# Reshaping a nanobody against an HPr family protein

The starting design is a nanobody that meets its target, an HPr family phosphocarrier protein from Eubacteriales, with all three binding loops (CDRs) and part of its framework.

Target sequence: MLQYNIHLRTVNDFRNYANMIVRFNIAGFVRVRKEEINMYDILEIMSQGPVDSMILNLTKYTPAQIPELEHYMEEANFFNDLNTEDVSNIA

Starting nanobody: QVQLVESGGGLVQAGGSLRLSCAASGFTFDVWRMEWYRQAPGKEREGLAYSLGGGHGTRYADSVKGRFTISRDNAKNTVYLQMNSLKPEDTAVYYCNVRDSSSYSSPDSYWGQGTQVTVSA

Predicted structure:
């Protein structure tokens, strides 16, 4: 199983997400606000509003597509960049 | 329990190269994005690179882009940082990091103990 912590903040982000699930042979669920939602349930995902963090869990995928899938998600700007979070609280 | 152990640091002359390793245990390694950070004395910790769980999505800080390369071997639960064209300003303690994202609102962050890299003029 692969997991990705993604953000979907704009209408264009949700459009890119919808295109992703059509383009790639993937299945699974997202976890957001303690809800578990099928990753193909676009209307339920959009009903959450703008999301700063949701966990995309891929339970089915084609290994040969993973390079292209990860590049797609990077180009769609689904990930927080480096140095955008406070990391000073190391124990 | 999550453990991260960095190694490969040392003393190197400017222009040299080092390869850092971070051995991971206590979690499903190939699931998580892995990151490298560094902290020089008197400075804030700086994020350098990340690698997505599949090992193909990567990103670099501008300060190291073109000189440093992150990679991972998911079969060995290990992430690497290849550092080339090293400069004295790269002198720092280097850390790997994983952030447990299973909690939407308060992800836990796990750090190694660090490995010292010293670059002499």
């Amino acid at each position: 199983m692969l997991q990705y912590n993604i953000h979907l903040r704009t209408v264009n982000d949700f459009r890119n997400y919808a295109n992703m699930i059509v383009r790639f042979n993937i299945a699974g669920f997202v976890r957001v606000r303690k809800e578990e939602i099928n990753m193909y349930d676009i209307l339920e995902i959009m009903s959450q509003g703008p999301v700063d963090s949701m966990i995309l869990n891929l339970t089915k995928y084609t290994p040969a597509q993973i390079p292209e899938l990860e590049h797609y998600m990077e180009e769609a700007n689904f990930f927080n960049d480096l140095n955008t979070e406070d990391v000073s609280n190391i124990a | 329990q999550v453990q991260l152990v960095e190694s490969g640091g040392g003393l190197v002359q400017a222009g040299g190269s080092l390869r850092l390793s971070c051995a991971a245990s206590g979690f499903t390694f190939d699931v998580w994005r892995m990151e490298w950070y560094r902290q020089a004395p008197g400075k804030e910790r700086e994020g350098l690179a990340y690698s997505l769980g599949g090992g193909h999505g990567t990103r670099y800080a501008d300060s190291v882009k073109g000189r440093f390369t992150i990679s991972r071997d998911n079969a060995k639960n290990t992430v690497y940082l290849q550092m080339n064209s090293l400069k004295p300003e790269d002198t720092a303690v280097y850390y790997c990091n994983v952030r447990d994202s299973s909690s939407y609102s308060s992800p836990d962050s796990y750090w190694g103990q660090g490995t010292q890299v010293t670059v002499s003029a």

CDR1 rests on target Q3, while CDR2 lies against the target helix carrying E70 and E74. CDR3 reaches target I55 and E85, and the framework covers V87 and I90 in the target's tail. Every structure and outcome here is a prediction drawn from a model, with nothing measured. Each round makes one or two replacements in the running best, initially this design.

## Round 1: S102R

Binder S102 in CDR3 only grazes target R31. What does arginine do here? The modelled interface is essentially unchanged, and the starting design stays. The arginine finds no lasting partner, which probably explains the indifference.

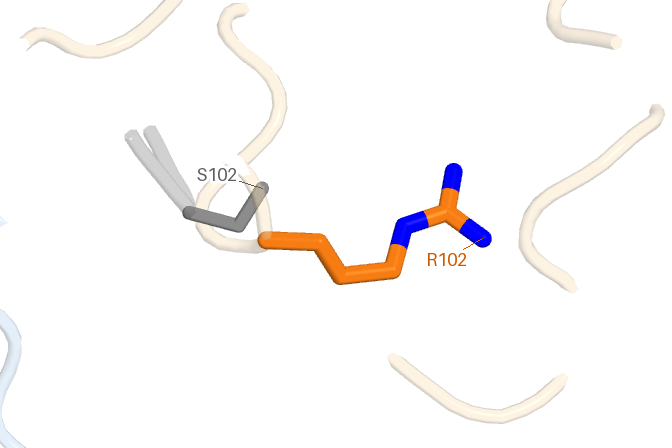
S102R, with the old side chain gray and the new one orange; target residues, blue in other close-ups, are too distant to appear. The close-ups each come from a single predicted structure, whose polar contacts are dashed; the description keeps to bonds found in a majority of the models.

## Round 2: A49G + G55P

Framework A49 brushes target L82, and the backbone of CDR2's G55 hydrogen-bonds to target E70. How do glycine and proline fare in their places? The predicted effect is strongly negative, and both are dropped. No reliable binding arrangement emerges. Proline lacks a backbone NH and may disrupt the hold on E70, though neither replacement is tested alone.

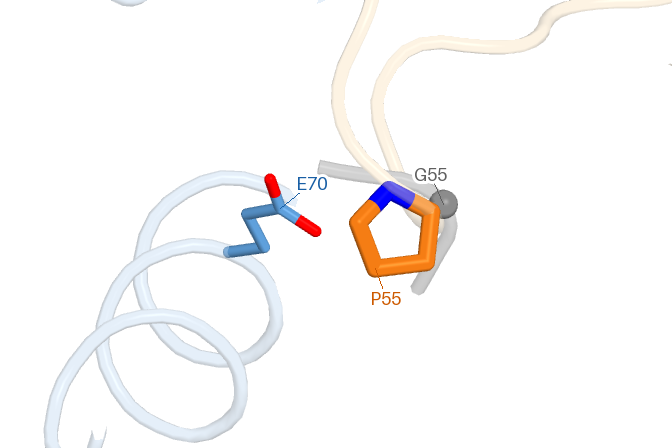
G55P beside target E70.

## Round 3: Y50W

Binder Y50 hydrogen-bonds to target E74 and lies against E74 and L82. What if it becomes tryptophan? The modelled interface deteriorates sharply, so tyrosine stays. The binder's placement becomes uncertain, plausibly because the larger ring fits poorly and lacks the hydroxyl.

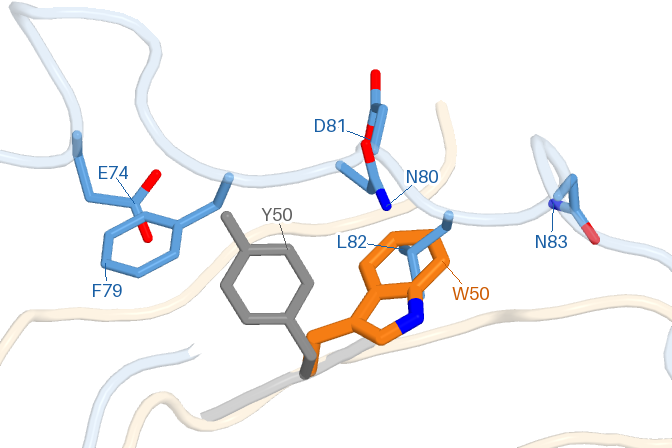
Y50W laid onto the earlier pose, with target E74, F79 and L82.

## Round 4: L52G + S102P

Binder L52 nestles among target Y4, E70, E74 and F79, while binder S102 skims target R31. What follows from glycine and proline here? The predicted effect is heavily negative, and the pair is discarded. The complex has no dependable pose. Removing leucine probably leaves a cavity, but the proline may also contribute.

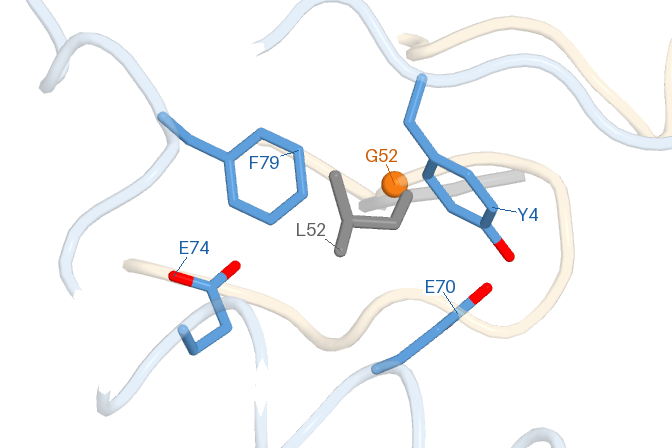
L52G laid onto the earlier pose, with target Y4, E70, E74 and F79.

## Round 5: L52F

How does phenylalanine suit binder L52's niche between target Y4, E70, E74 and F79? The modelled interface deteriorates severely, and leucine remains. Again no trustworthy pose appears, suggesting that this site needs a particular shape as well as a hydrophobic side chain.

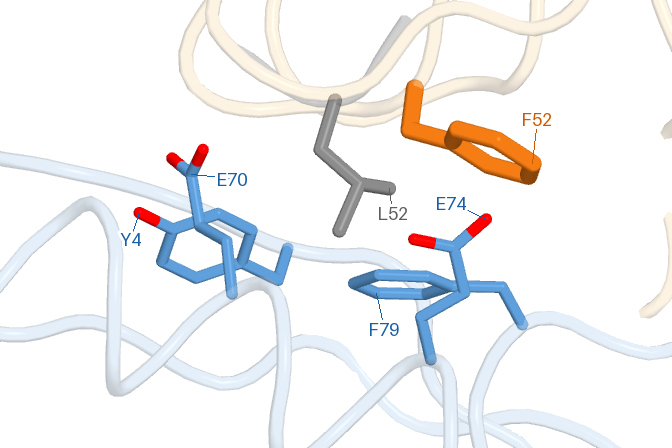
L52F among target Y4, E70, E74 and F79.

## Round 6: S101R

Binder S101 in CDR3 leans on target I55. What does a long, positively charged arginine change? The modelled interface improves, and S101R enters the running best. Arginine still touches I55, adds packing and a hydrogen bond with target N5, and forms a salt bridge with target E85. Both reach and charge probably help.

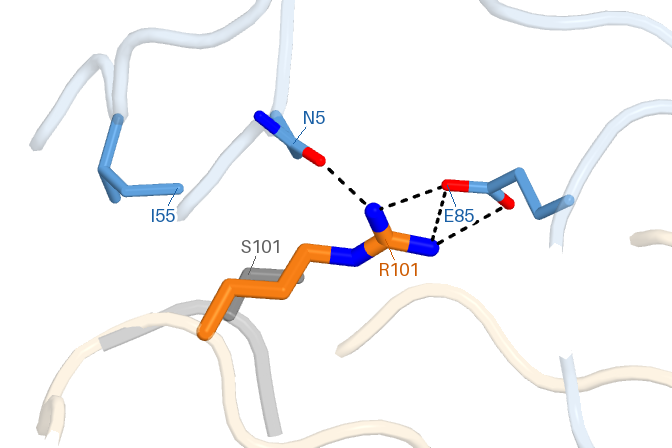
S101R with target N5, I55 and E85.

## Round 7: F29Y + S109N

Binder F29 has no stable target contact, and binder S109 lightly touches target N89, I90 and A91. What do tyrosine and asparagine bring? The predicted effect is positive, and both are carried forward. Y29 makes a backbone-to-backbone hydrogen bond with target M1, N109 grazes target V87 and N89, and binder R101 loses its hydrogen bond to target N5. The M1 bond may explain the gain, but credit cannot be divided.

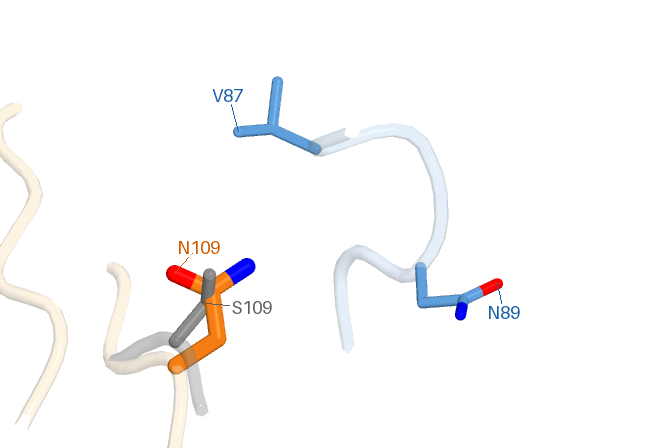
S109N near target V87 and N89.

## Round 8: Y50F

Binder Y50 touches target L82 and hydrogen-bonds to target E74. What happens when phenylalanine removes just its hydroxyl? The modelled interface deteriorates greatly, so the replacement is dropped. The ring still meets L82, but its E74 contacts vanish, as does binder L52's packing there. The hydroxyl seems to hold this patch together.

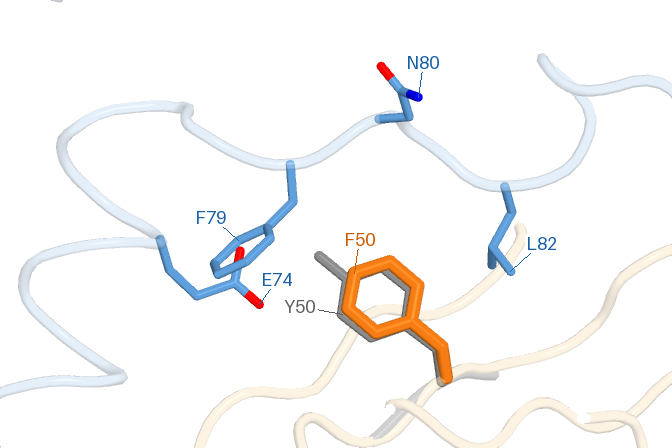
Y50F with target E74, F79, N80 and L82.

## Round 9: G54Y

The backbone of binder G54 hydrogen-bonds to target E70. How does tyrosine fare here? The predicted effect is strongly negative, and glycine stays. Tyrosine retains the bond and reaches target L2 and I66, but target Q3 loses its packing with binder D30 and its backbone bond with binder V31. The added bulk may displace CDR1.

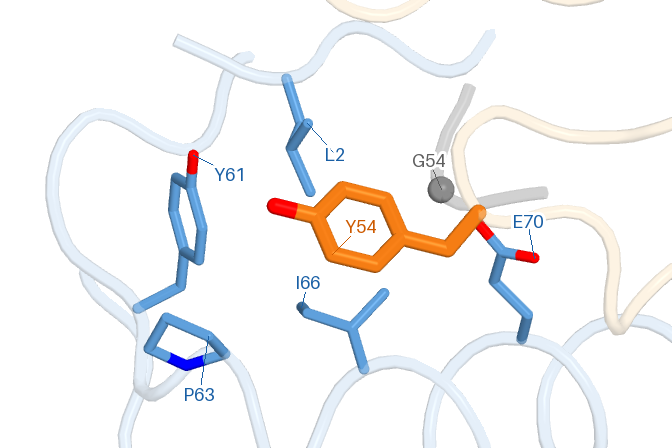
G54Y with target L2, I66 and E70.

## Round 10: R101G

Binder R101 lies along target N5 and I55 and pairs with target E85. What if glycine takes over? The modelled interface deteriorates, and arginine is retained. Only a faint touch on I55 survives, supporting the idea that the long, charged side chain is useful.

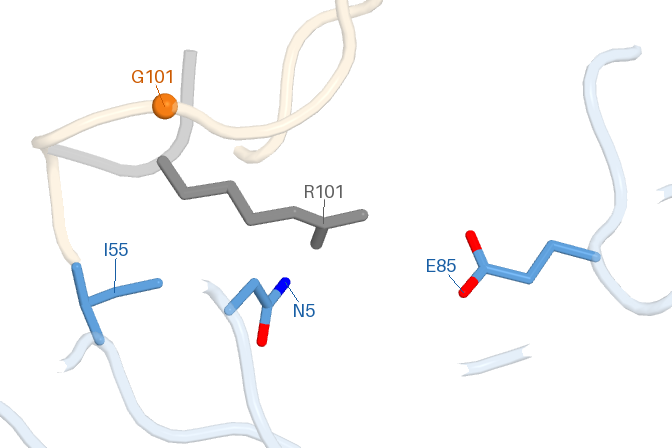
R101G with target N5, I55 and E85.

## Round 11: D108V

Binder D108 in CDR3 has no consistent target partner. Does valine make a difference? The modelled interface improves, and D108V joins the running best. Valine sits against target A91. Nearby, the backbones of binder P107 and N109 gain hydrogen bonds to target N89, and N109 settles on target V87. Trading a charge for a small hydrophobic group may let the tail lie closer.

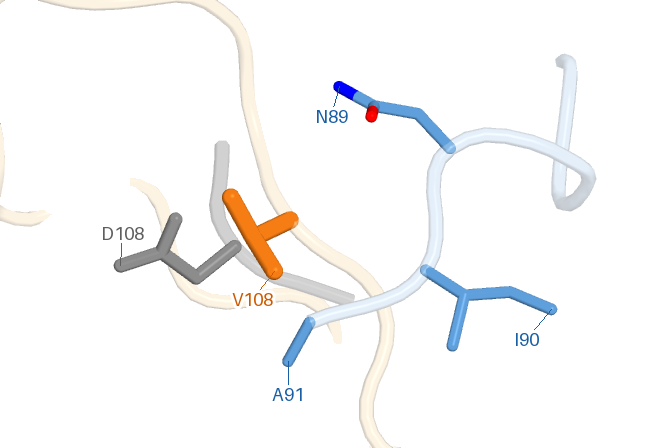
D108V beside target N89, I90 and A91.

## Round 12: D30V + P107Y

Binder D30 rests on target Q3, and binder P107's backbone bonds to target N89. What comes of valine and tyrosine here? The predicted effect is negative, and neither is kept. V30 only brushes Q3, and Y107 skims target D86. Binder R99 gains contact with target V87, but binder V108 and N109 lose tail contacts. Proline may have been shaping CDR3, although its role is not isolated.

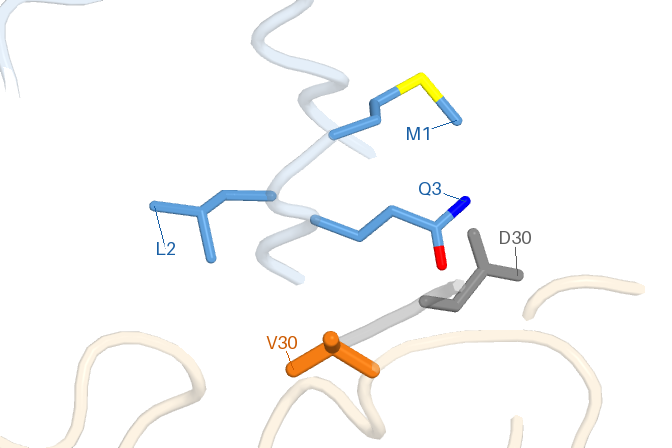
D30V near target M1, L2 and Q3.

## Round 13: E46L

Framework E46 makes only glancing contact with target N83. What does leucine do? The modelled interface holds about level, leaving the running best as it is. Leucine touches N83 just as lightly, so this side chain probably matters little.

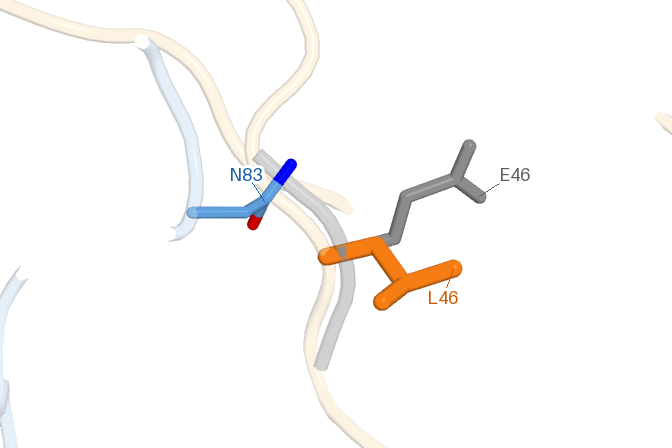
E46L beside target N83.

## Round 14: Y29V + Y50F

Binder Y29 bonds to target M1 through the backbone, while binder Y50 engages target E74 and L82. How do valine and phenylalanine compare? The modelled interface deteriorates sharply, and both tyrosines stay. V29 loses M1, and F50 keeps only L82. CDR1 contacts shift, and binder R101 regains its hydrogen bond to target N5. Given round 8, Y50F could account for the loss alone.

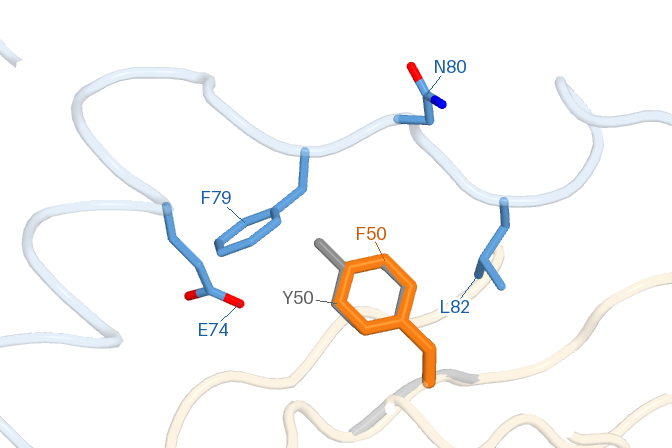
Y50F among target E74, F79, N80 and L82.

## Round 15: N109W

Binder N109 touches target V87 and hydrogen-bonds to the backbone of target N89 and A91. What about tryptophan? The predicted effect is negative, so asparagine remains. Tryptophan keeps V87 and A91 and adds target E85 and D86, but gives up the N89 bonds. CDR1 also loses contacts with target M1 and Q3. The extra surface apparently cannot offset these losses.

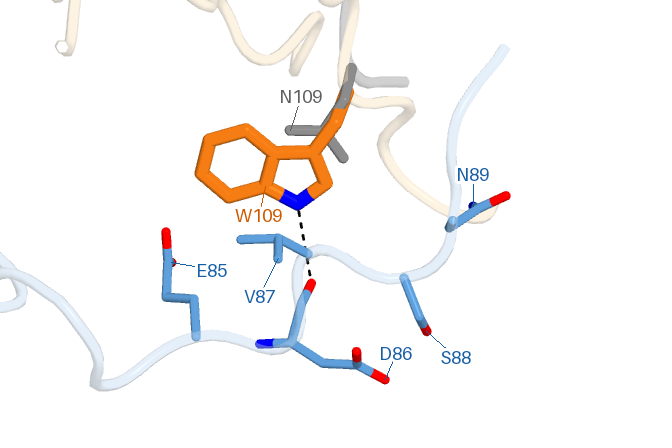
N109W along target E85 through N89.

## Round 16: G54P

Binder G54 holds target E70 through a backbone hydrogen bond. What happens with proline? The modelled interface deteriorates drastically, and the replacement is discarded. No convincing pose is found. Proline cannot donate that bond and restricts the backbone, so together with round 9 this suggests a need for glycine's small size and flexibility.

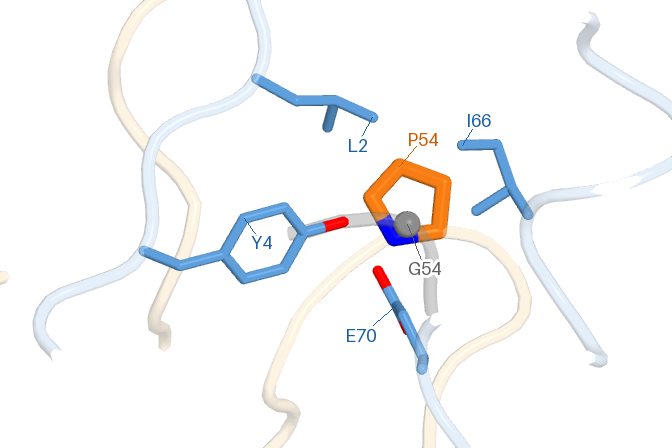
G54P laid onto the earlier pose, with target L2, Y4, I66 and E70.

## Round 17: R101L + S102Y

Binder R101 contacts target N5, I55 and E85, and binder S102 now has a backbone bond to target R31. How do leucine and tyrosine perform? The predicted effect is negative, and the pair is dropped. Leucine preserves the N5 and I55 packing without the salt bridge, while tyrosine keeps the R31 bond and adds packing. CDR1 contacts rearrange, and binder Y37 leaves target V87. The lost charge is a likely but unproven cause.

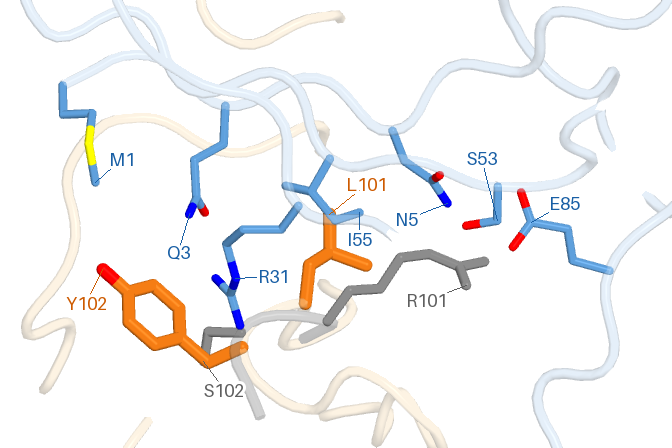
R101L + S102Y with target N5, R31, I55 and E85.

## Round 18: G53R + G55A

Binder G53 skirts target L2, Y4 and E70, and binder G55's backbone bonds to E70. What do arginine and alanine do to this turn? The modelled interface deteriorates severely, so both glycines stay. The binder cannot be placed reliably. Side chains may crowd or strain the turn, and either replacement could be responsible.

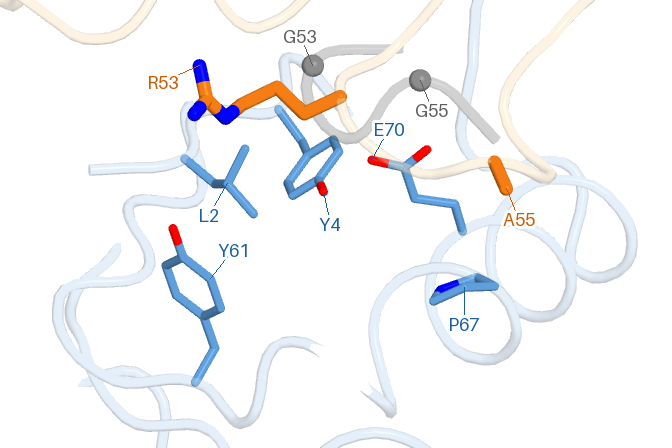
G53R + G55A laid onto the earlier pose, with target L2, Y4 and E70.

## Round 19: Y50F + S102R

Binder Y50 meets target E74 and L82, and binder S102's backbone bonds to target R31. What results from pairing phenylalanine with arginine? The predicted effect is negative, and the running best stands. F50 again keeps only L82, while R102 merely grazes target Q3 and R31. The missing hydroxyl probably contributes, but the contacts do not explain why the drop is smaller than in round 8.

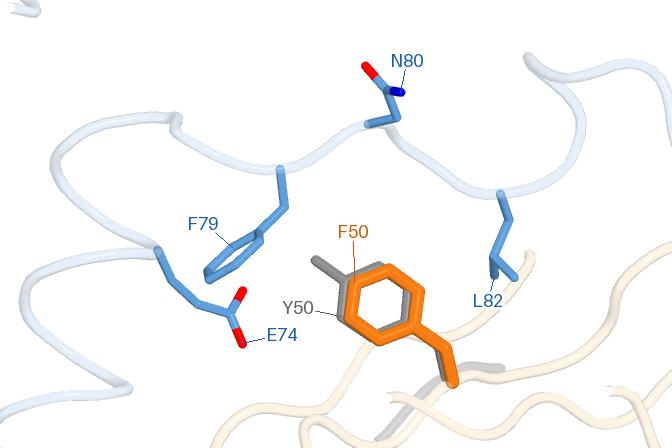
Y50F beside target E74, F79, N80 and L82.

## The resulting design: F29Y + S101R + D108V + S109N

The overall best is the design from round 11. Its modelled interface improves greatly on the start and is predicted with confidence.

Final sequence: QVQLVESGGGLVQAGGSLRLSCAASGFTYDVWRMEWYRQAPGKEREGLAYSLGGGHGTRYADSVKGRFTISRDNAKNTVYLQMNSLKPEDTAVYYCNVRDRSSYSSPVNYWGQGTQVTVSA

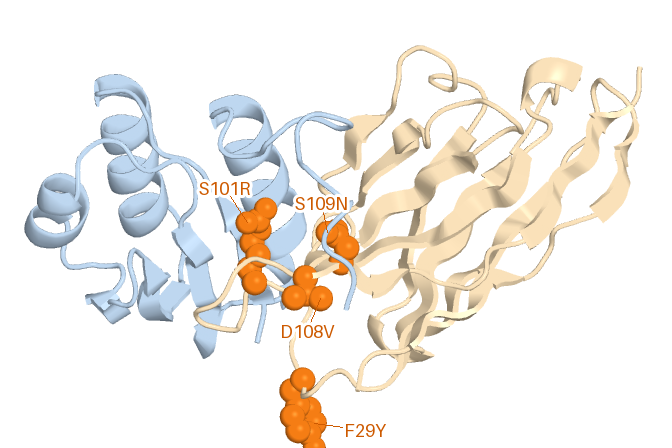
The whole final complex, with the target pale blue, the binder pale orange and side chains that differ from the start as orange spheres.

## What this target wants from a binder

At the target helix, the predictions favor a closely fitted CDR2: tyrosine at binder position 50 to hydrogen-bond with target E74, leucine at 52 to fit beside target Y4 and F79, and a glycine-rich turn whose backbone holds target E70. Avoid removing that hydroxyl, resizing the leucine, or putting proline or bulk into the turn.

Around that core, they favor arginine at binder 101, which joins binder R99 in pairing with target E85. Along the target's tail, they favor a small hydrophobic valine at binder 108 and a compact, hydrogen-bonding asparagine over tryptophan at 109, probably helped by proline at 107. Binder Y29 accompanies backbone pairing with target M1, though its own contribution is uncertain. Avoid adding large rings simply to gain packing: in these models, it comes at the expense of hydrogen bonds elsewhere in the interface.